# Side-chain swaps in a minibinder against a NifU-like protein

The surface covered by the binder was a largely helical face of a NifU-like protein from Planctomycetia. It comprised an aromatic segment near the amino terminus, a hydrophobic stretch containing methionine, proline and isoleucine, and a band of acidic residues interspersed with histidines.

Target sequence: MRAYWSRFPQRTTTSYEADMPNEEEIYQEHILDHYEDPFHRGHLDGATHAHEEKNPLCGDIVRIELELDDEGKIRDCYFQGDGCVISQASASMLLEEMYGKTVQEAMSYRAEDMLELFGAKLTPNRQKCCLLGWKTLQQAVHSPVK

Starting sequence of the 64-residue binder: QSLFRKILLLRARRFRRAGKRQGDTRPAEEFARLVAAARSDEELLRVYADFRRRGYFARFLRPQ

The binder's first helix lay along the acidic band, while its third ran past the hydrophobic stretch to the aromatic segment. Each candidate carried one or two swaps and was compared with the running best. All structures and outcomes were computed, and none was measured in the laboratory.

## 1. Position 45

The first candidate had phenylalanine in place of Leu45, a third-helix residue that rested against the target's Met20 and Ile26. The swap was predicted to be deleterious. The ring kept both partners and reached Glu23, but the binder's Val47 and Asp50 lost their packing against the target's Tyr4 and Phe8, respectively. The extra bulk may have unsettled the helix.

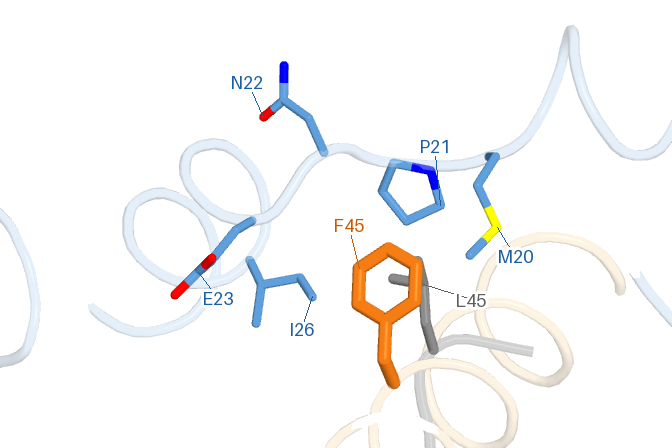
Phenylalanine (orange) in place of Leu45 (gray), with the target's Met20, Glu23 and Ile26 (blue). Dashes in these pictures mark polar contacts in a single prediction; the text counts only contacts that most of the models share.

## 2. Positions 14 and 53

Glutamine in place of Arg14 was combined with tyrosine in place of Arg53. From the first helix, Arg14 had formed salt bridges to the target's Asp37 and Glu96 and hydrogen bonds to His34 and the nearby backbone; Arg53 only grazed the target's Tyr16. The modelled interface deteriorated severely, and the binder could not be placed reliably. Removing a well-connected positive charge seemed the likelier cause, although neither swap was tested alone.

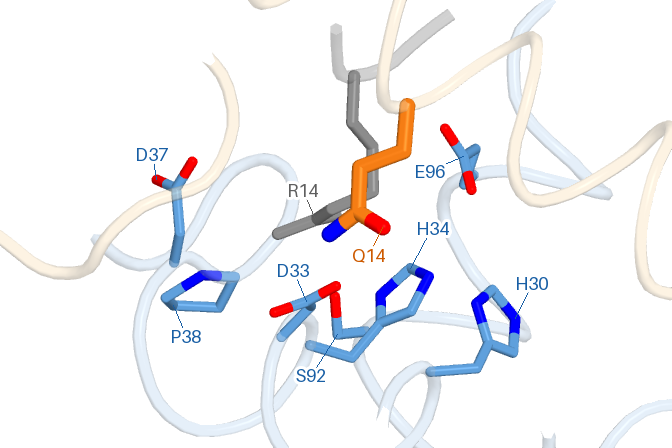
Glutamine in place of Arg14, near the target's Asp33, His34, Asp37 and Glu96.

## 3. Position 7

Valine was put in place of Ile7, which lay in the first helix against the target's Tyr27 and His30. This proved damaging in the prediction. Valine retained both contacts, while the binder's Leu45 lost touch with the target's Ile26. Being a carbon smaller, valine perhaps filled the space less snugly.

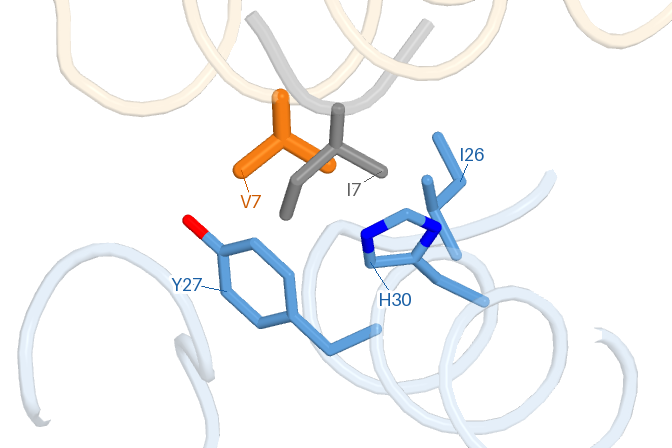
Valine in place of Ile7, beside the target's Ile26, Tyr27 and His30.

## 4. Position 48, lysine

This candidate carried lysine in place of Tyr48, whose ring extended from the third helix onto the target's Pro21 and Ile26 and whose hydroxyl could account for a hydrogen bond to Glu29. The modelled interface deteriorated, and no dependable binding arrangement emerged. Although lysine could in principle pair with the glutamate, its thin, flexible chain was probably a poor substitute for a broad ring.

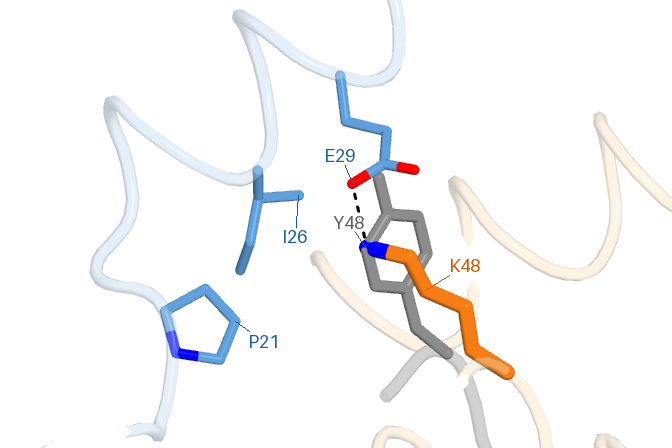
Lysine in place of Tyr48, with the target's Pro21, Ile26 and Glu29.

## 5. Position 48, tryptophan

Tryptophan in place of Tyr48 altered the same contacts with the target's Pro21, Ile26 and Glu29. It was predicted to be advantageous and entered the running best. The indole lay against the target's Glu25, Ile26 and Glu29, and the binder's Leu45 now reached Glu23. The hydrogen bond was gone, suggesting, together with the lysine result, that aromatic surface mattered more here than a polar partner for Glu29.

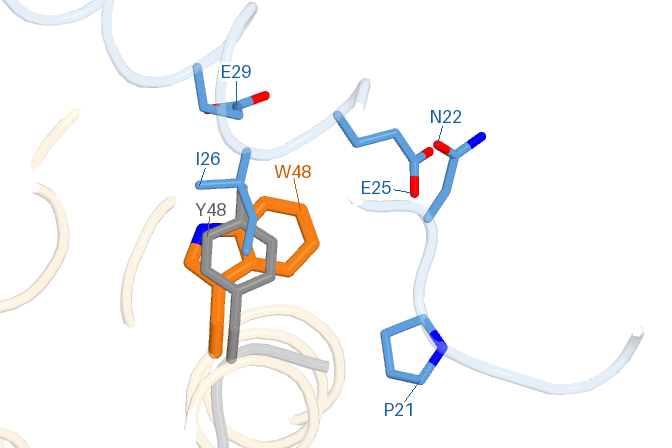
Tryptophan in place of Tyr48, with the target's Glu25, Ile26 and Glu29.

## 6. Position 50, tyrosine

Further along the third helix, tyrosine was introduced in place of Asp50. The aspartate had hydrogen-bonded to the target's Tyr4, paired with Arg7 and touched Phe8. The predicted effect was deleterious. Tyrosine kept only the contact with Phe8, and the binder's Val47 came away from the target's Tyr4. A new salt bridge from the binder's Glu30 to the target's Arg7 apparently did not make up for the missing carboxylate.

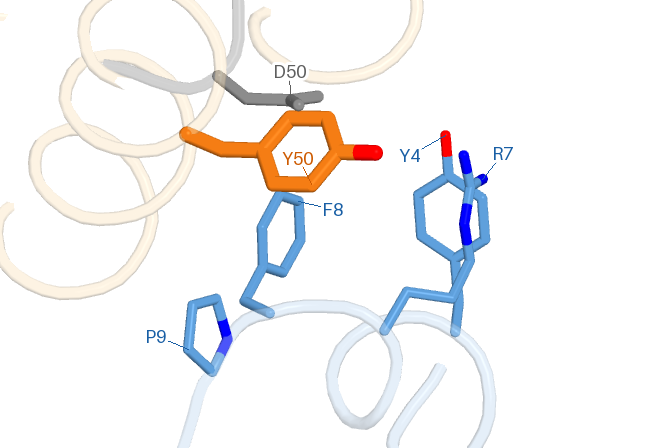
Tyrosine in place of Asp50, facing the target's Tyr4, Arg7 and Phe8.

## 7. Position 49

Leucine in place of Ala49 enlarged a third-helix side chain that sat against the target's Pro21. The modelled interface deteriorated. Leucine added a contact with Met20, but the binder's Glu42 lost that same partner, its Leu45 left the target's Glu23, and contacts around the target's Trp5 were rearranged. The helix may have needed a small residue here to sit close.

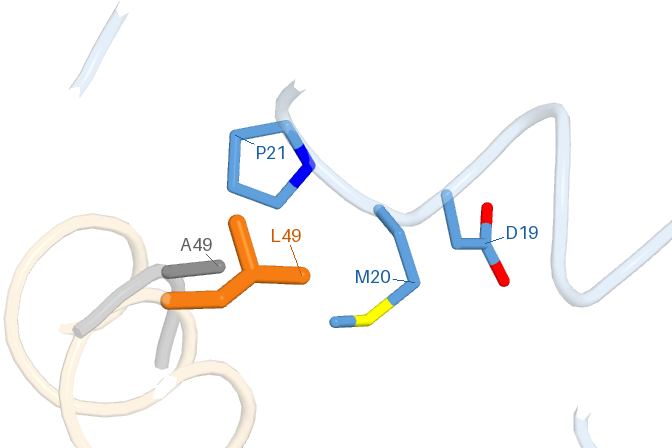
Leucine in place of Ala49, next to the target's Asp19, Met20 and Pro21.

## 8. Position 50, leucine

With leucine in place of Asp50, a nonpolar group replaced the partner of the target's Tyr4, Arg7 and Phe8. The swap was predicted to be damaging. Leucine found no lasting partner, and the binder's Leu34 and Ala38 separated from the target's Tyr4 and Trp5, respectively. Since leucine is nearer to aspartate in size than tyrosine is, lost polar interactions explained both results better than bulk did.

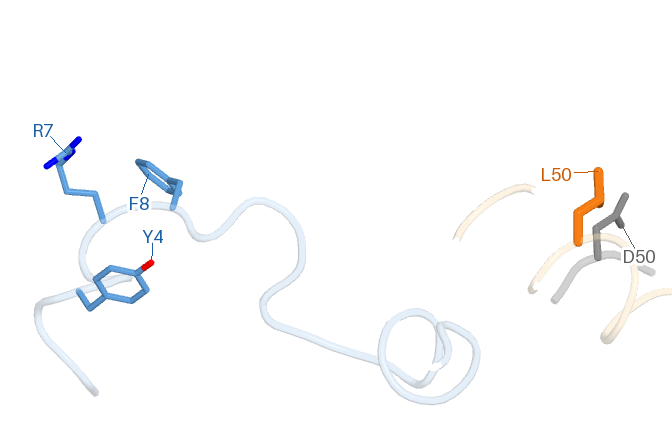
Leucine in place of Asp50, near the target's Tyr4, Arg7 and Phe8.

## 9. Position 10

The next candidate had arginine in place of Leu10, a first-helix residue that leaned on the target's Glu96. The modelled interface improved, and the swap was carried forward. Arg10 formed a salt bridge with Glu96 and hydrogen bonds to the target's His34 and the backbone of Asp37. The binder's Arg14 gave up those interactions and paired with the target's Asp33 and Glu36, so the added charge probably let the helix engage more of the acidic band.

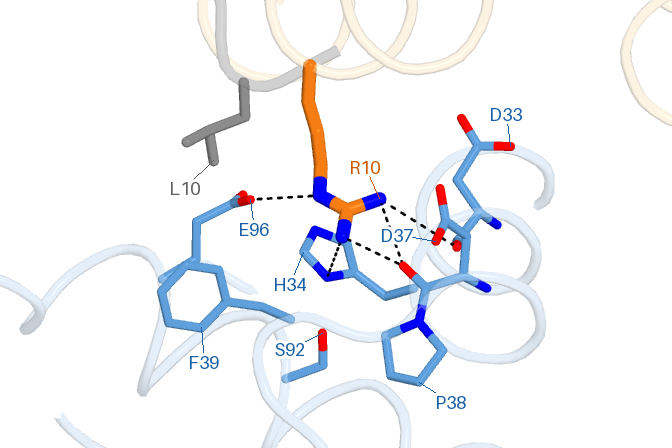
Arginine in place of Leu10, among the target's His34, Asp37 and Glu96.

## 10. Position 34

In the second helix, serine was put in place of Leu34, which touched the target's Tyr4. The swap was predicted to be neutral, and the running best was unchanged. Serine made no persistent contact, and some neighbouring packing against the target's Trp5 and Phe8 also disappeared. These peripheral contacts seemed to contribute little.

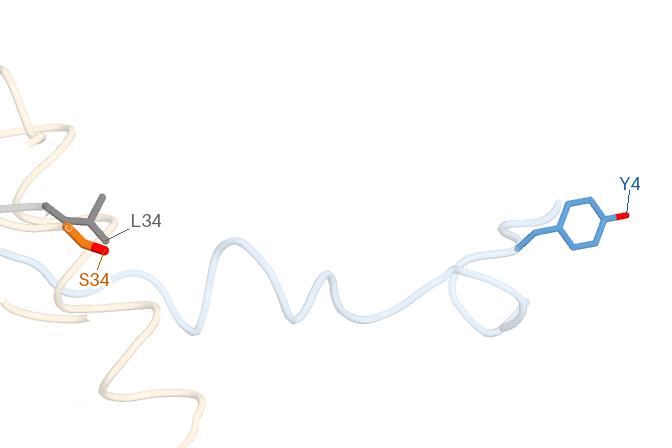
Serine in place of Leu34, opposite the target's Tyr4.

## 11. Positions 10 and 62

Asparagine in place of Arg10 accompanied threonine in place of Arg62. Arg10 had engaged the target's His34, Asp37 and Glu96, while Arg62, in the binder's tail, paired with the target's Glu29. Together the swaps were predicted to be deleterious. Asparagine touched only the target's His30, and threonine had no stable partner. Losing positive charge against an acidic surface was a plausible cause, but the two contributions could not be separated.

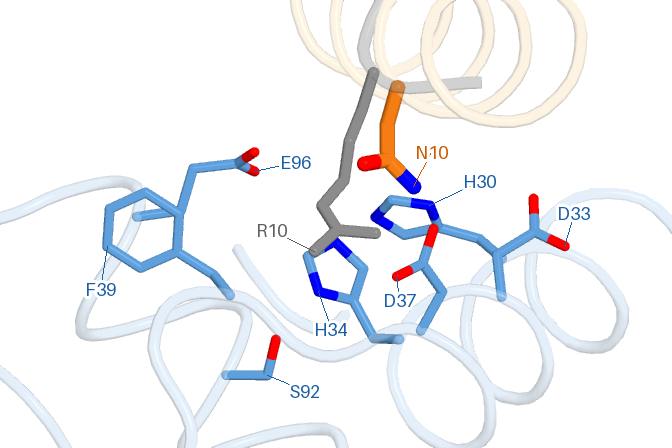
Asparagine in place of Arg10, with the target's His30, His34, Asp37 and Glu96.

## 12. Position 17

Methionine in place of Arg17 changed a first-helix residue that formed a salt bridge with the target's Asp37. The prediction was that the swap was tolerated, without gain, and it was not retained. Methionine held no regular contact with the target. The salt bridge may have been exposed to solvent, where charge pairs often contribute little.

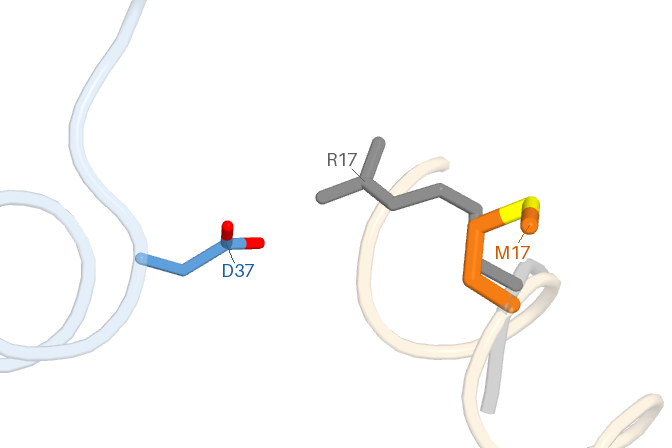
Methionine in place of Arg17, near the target's Asp37.

## 13. Positions 6 and 53

This candidate combined arginine in place of Lys6 with glutamate in place of Arg53. Lys6, in the first helix, paired with the target's Glu97, whereas Arg53 had no consistent partner. The combination was predicted to be beneficial, and both swaps joined the running best. Arg6 kept the salt bridge and Glu53 remained unengaged, so the contacts did not explain the gain, and neither swap could be credited alone.

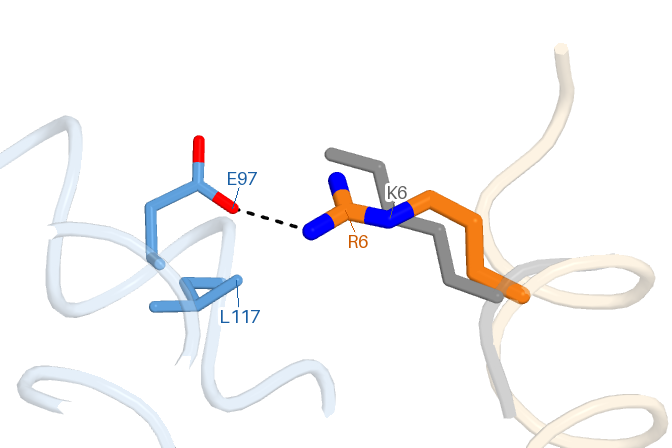
Arginine in place of Lys6, with the target's Glu97 and Leu117.

## 14. Positions 4 and 6

Leucine in place of Phe4 was paired with tyrosine in place of Arg6. In the first helix, Phe4 had rested on the target's Glu23 and Tyr27, and Arg6 had paired with Glu97. The modelled interface deteriorated. Leucine touched the target's Ile26 instead, tyrosine hydrogen-bonded to Glu96, and the binder's Asp50 lost its salt bridge to the target's Arg7. The lost ring, the lost charge or both could have been responsible.

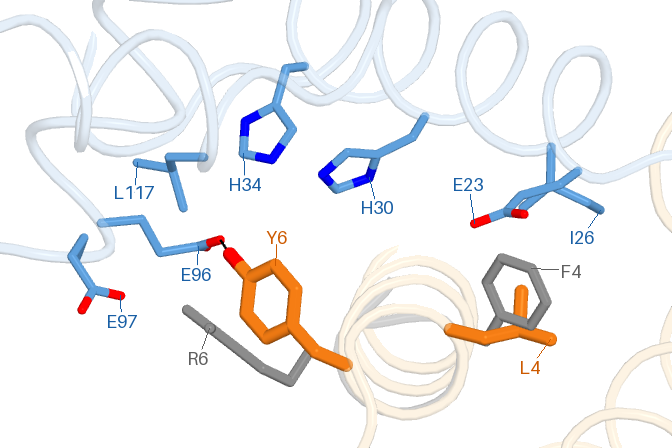
Leucine in place of Phe4 and tyrosine in place of Arg6, with the target's Glu23, Ile26, Glu96 and Glu97.

## 15. Positions 4 and 7

Leucine in place of Phe4 recurred, now with leucine in place of Ile7. The original residues together covered the target's Glu23, Ile26, Tyr27 and His30. This pairing was predicted to be damaging. Leu4 again touched only Ile26, while Leu7 kept Tyr27 and His30. The binder's Arg6 switched from the target's Glu97 to Glu116, and its Arg10 lost the hydrogen bond to His34, suggesting that the helix had shifted. Phe4 was never replaced alone, so its role remained uncertain.

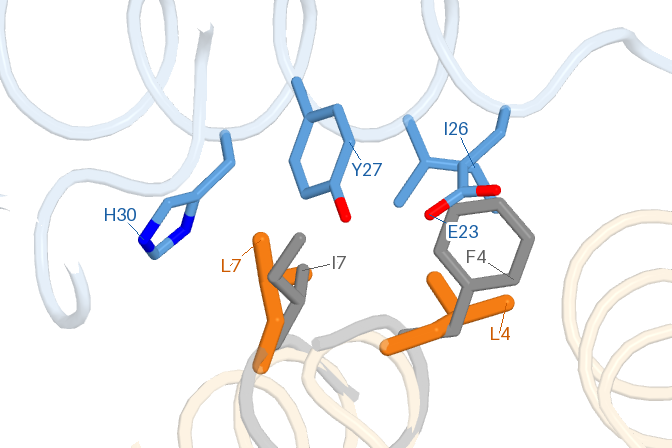
Leucine in place of both Phe4 and Ile7, with the old binder overlaid on the new pose beside the target's Glu23, Ile26, Tyr27 and His30.

## 16. Position 50, tyrosine revisited

Tyrosine in place of Asp50 was tried on the updated running best, where the aspartate still engaged the target's Tyr4, Arg7 and Phe8. Once more the predicted effect was deleterious. Only the Phe8 contact survived, and the binder's Arg46 and Val47 lost packing in that region. The repetition supported the inference that this site favored a carboxylate.

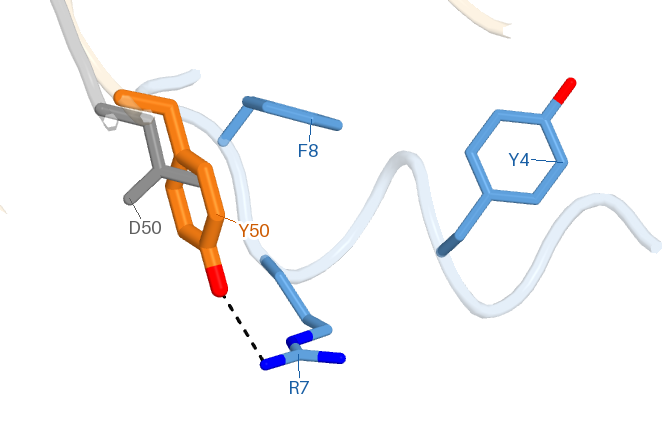
Tyrosine in place of Asp50, shown against the target's Tyr4, Arg7 and Phe8.

## 17. Position 11

Leucine was placed in the first helix in place of Arg11, which had formed salt bridges with the target's Glu29 and Asp33. The modelled interface improved, and the swap was kept. Leucine lay against Glu29, while the binder's Arg10 gained a salt bridge to Asp33. With arginines nearby, the charge at position 11 may have been redundant, and leucine could cover the nonpolar part of the glutamate side chain.

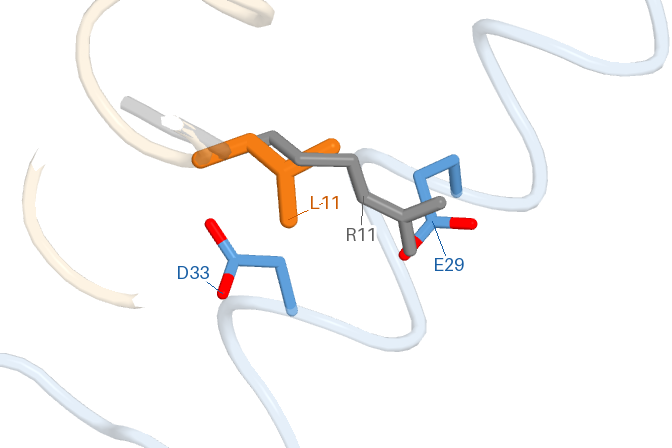
Leucine in place of Arg11, beside the target's Glu29 and Asp33.

## What the target wanted from a binder

The overall best design was the last running best, carrying Arg6, Arg10, Leu11, Trp48 and Glu53. Its interface was modelled with confidence and was predicted to be far better than that of the start.

Final sequence: QSLFRRILLRLARRFRRAGKRQGDTRPAEEFARLVAAARSDEELLRVWADFRERGYFARFLRPQ

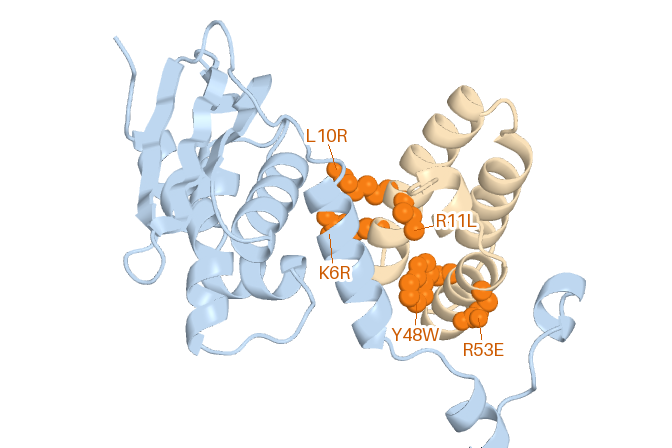
The final complex, with the target in pale blue, the binder in pale orange and the side chains that differ from the start as orange spheres.

Along the target's acidic band, the predictions favored well-placed positive charge. Arginine at binder position 10 served the target's Asp33, His34 and Glu96. Arginines at positions 14 and 6 also appeared suitable, facing Asp33 and Glu36 and facing Glu97, respectively, although that evidence came from paired swaps. Charge was not favored everywhere: leucine was preferred at position 11, and the binder's Arg17 was dispensable, as was its Leu34 at the opposite edge.

Around the target's Met20 to His30, the predictions favored closely fitted hydrophobic groups on the binder: tryptophan at 48, leucine at 45, alanine at 49, isoleucine at 7 and, less certainly, phenylalanine at 4. Opposite the target's Tyr4 and Arg7, they favored aspartate at 50. The changes they argued against were added bulk at 45 or 49, a smaller side chain at 7, lysine at 48, and a hydrophobic or aromatic residue at 50.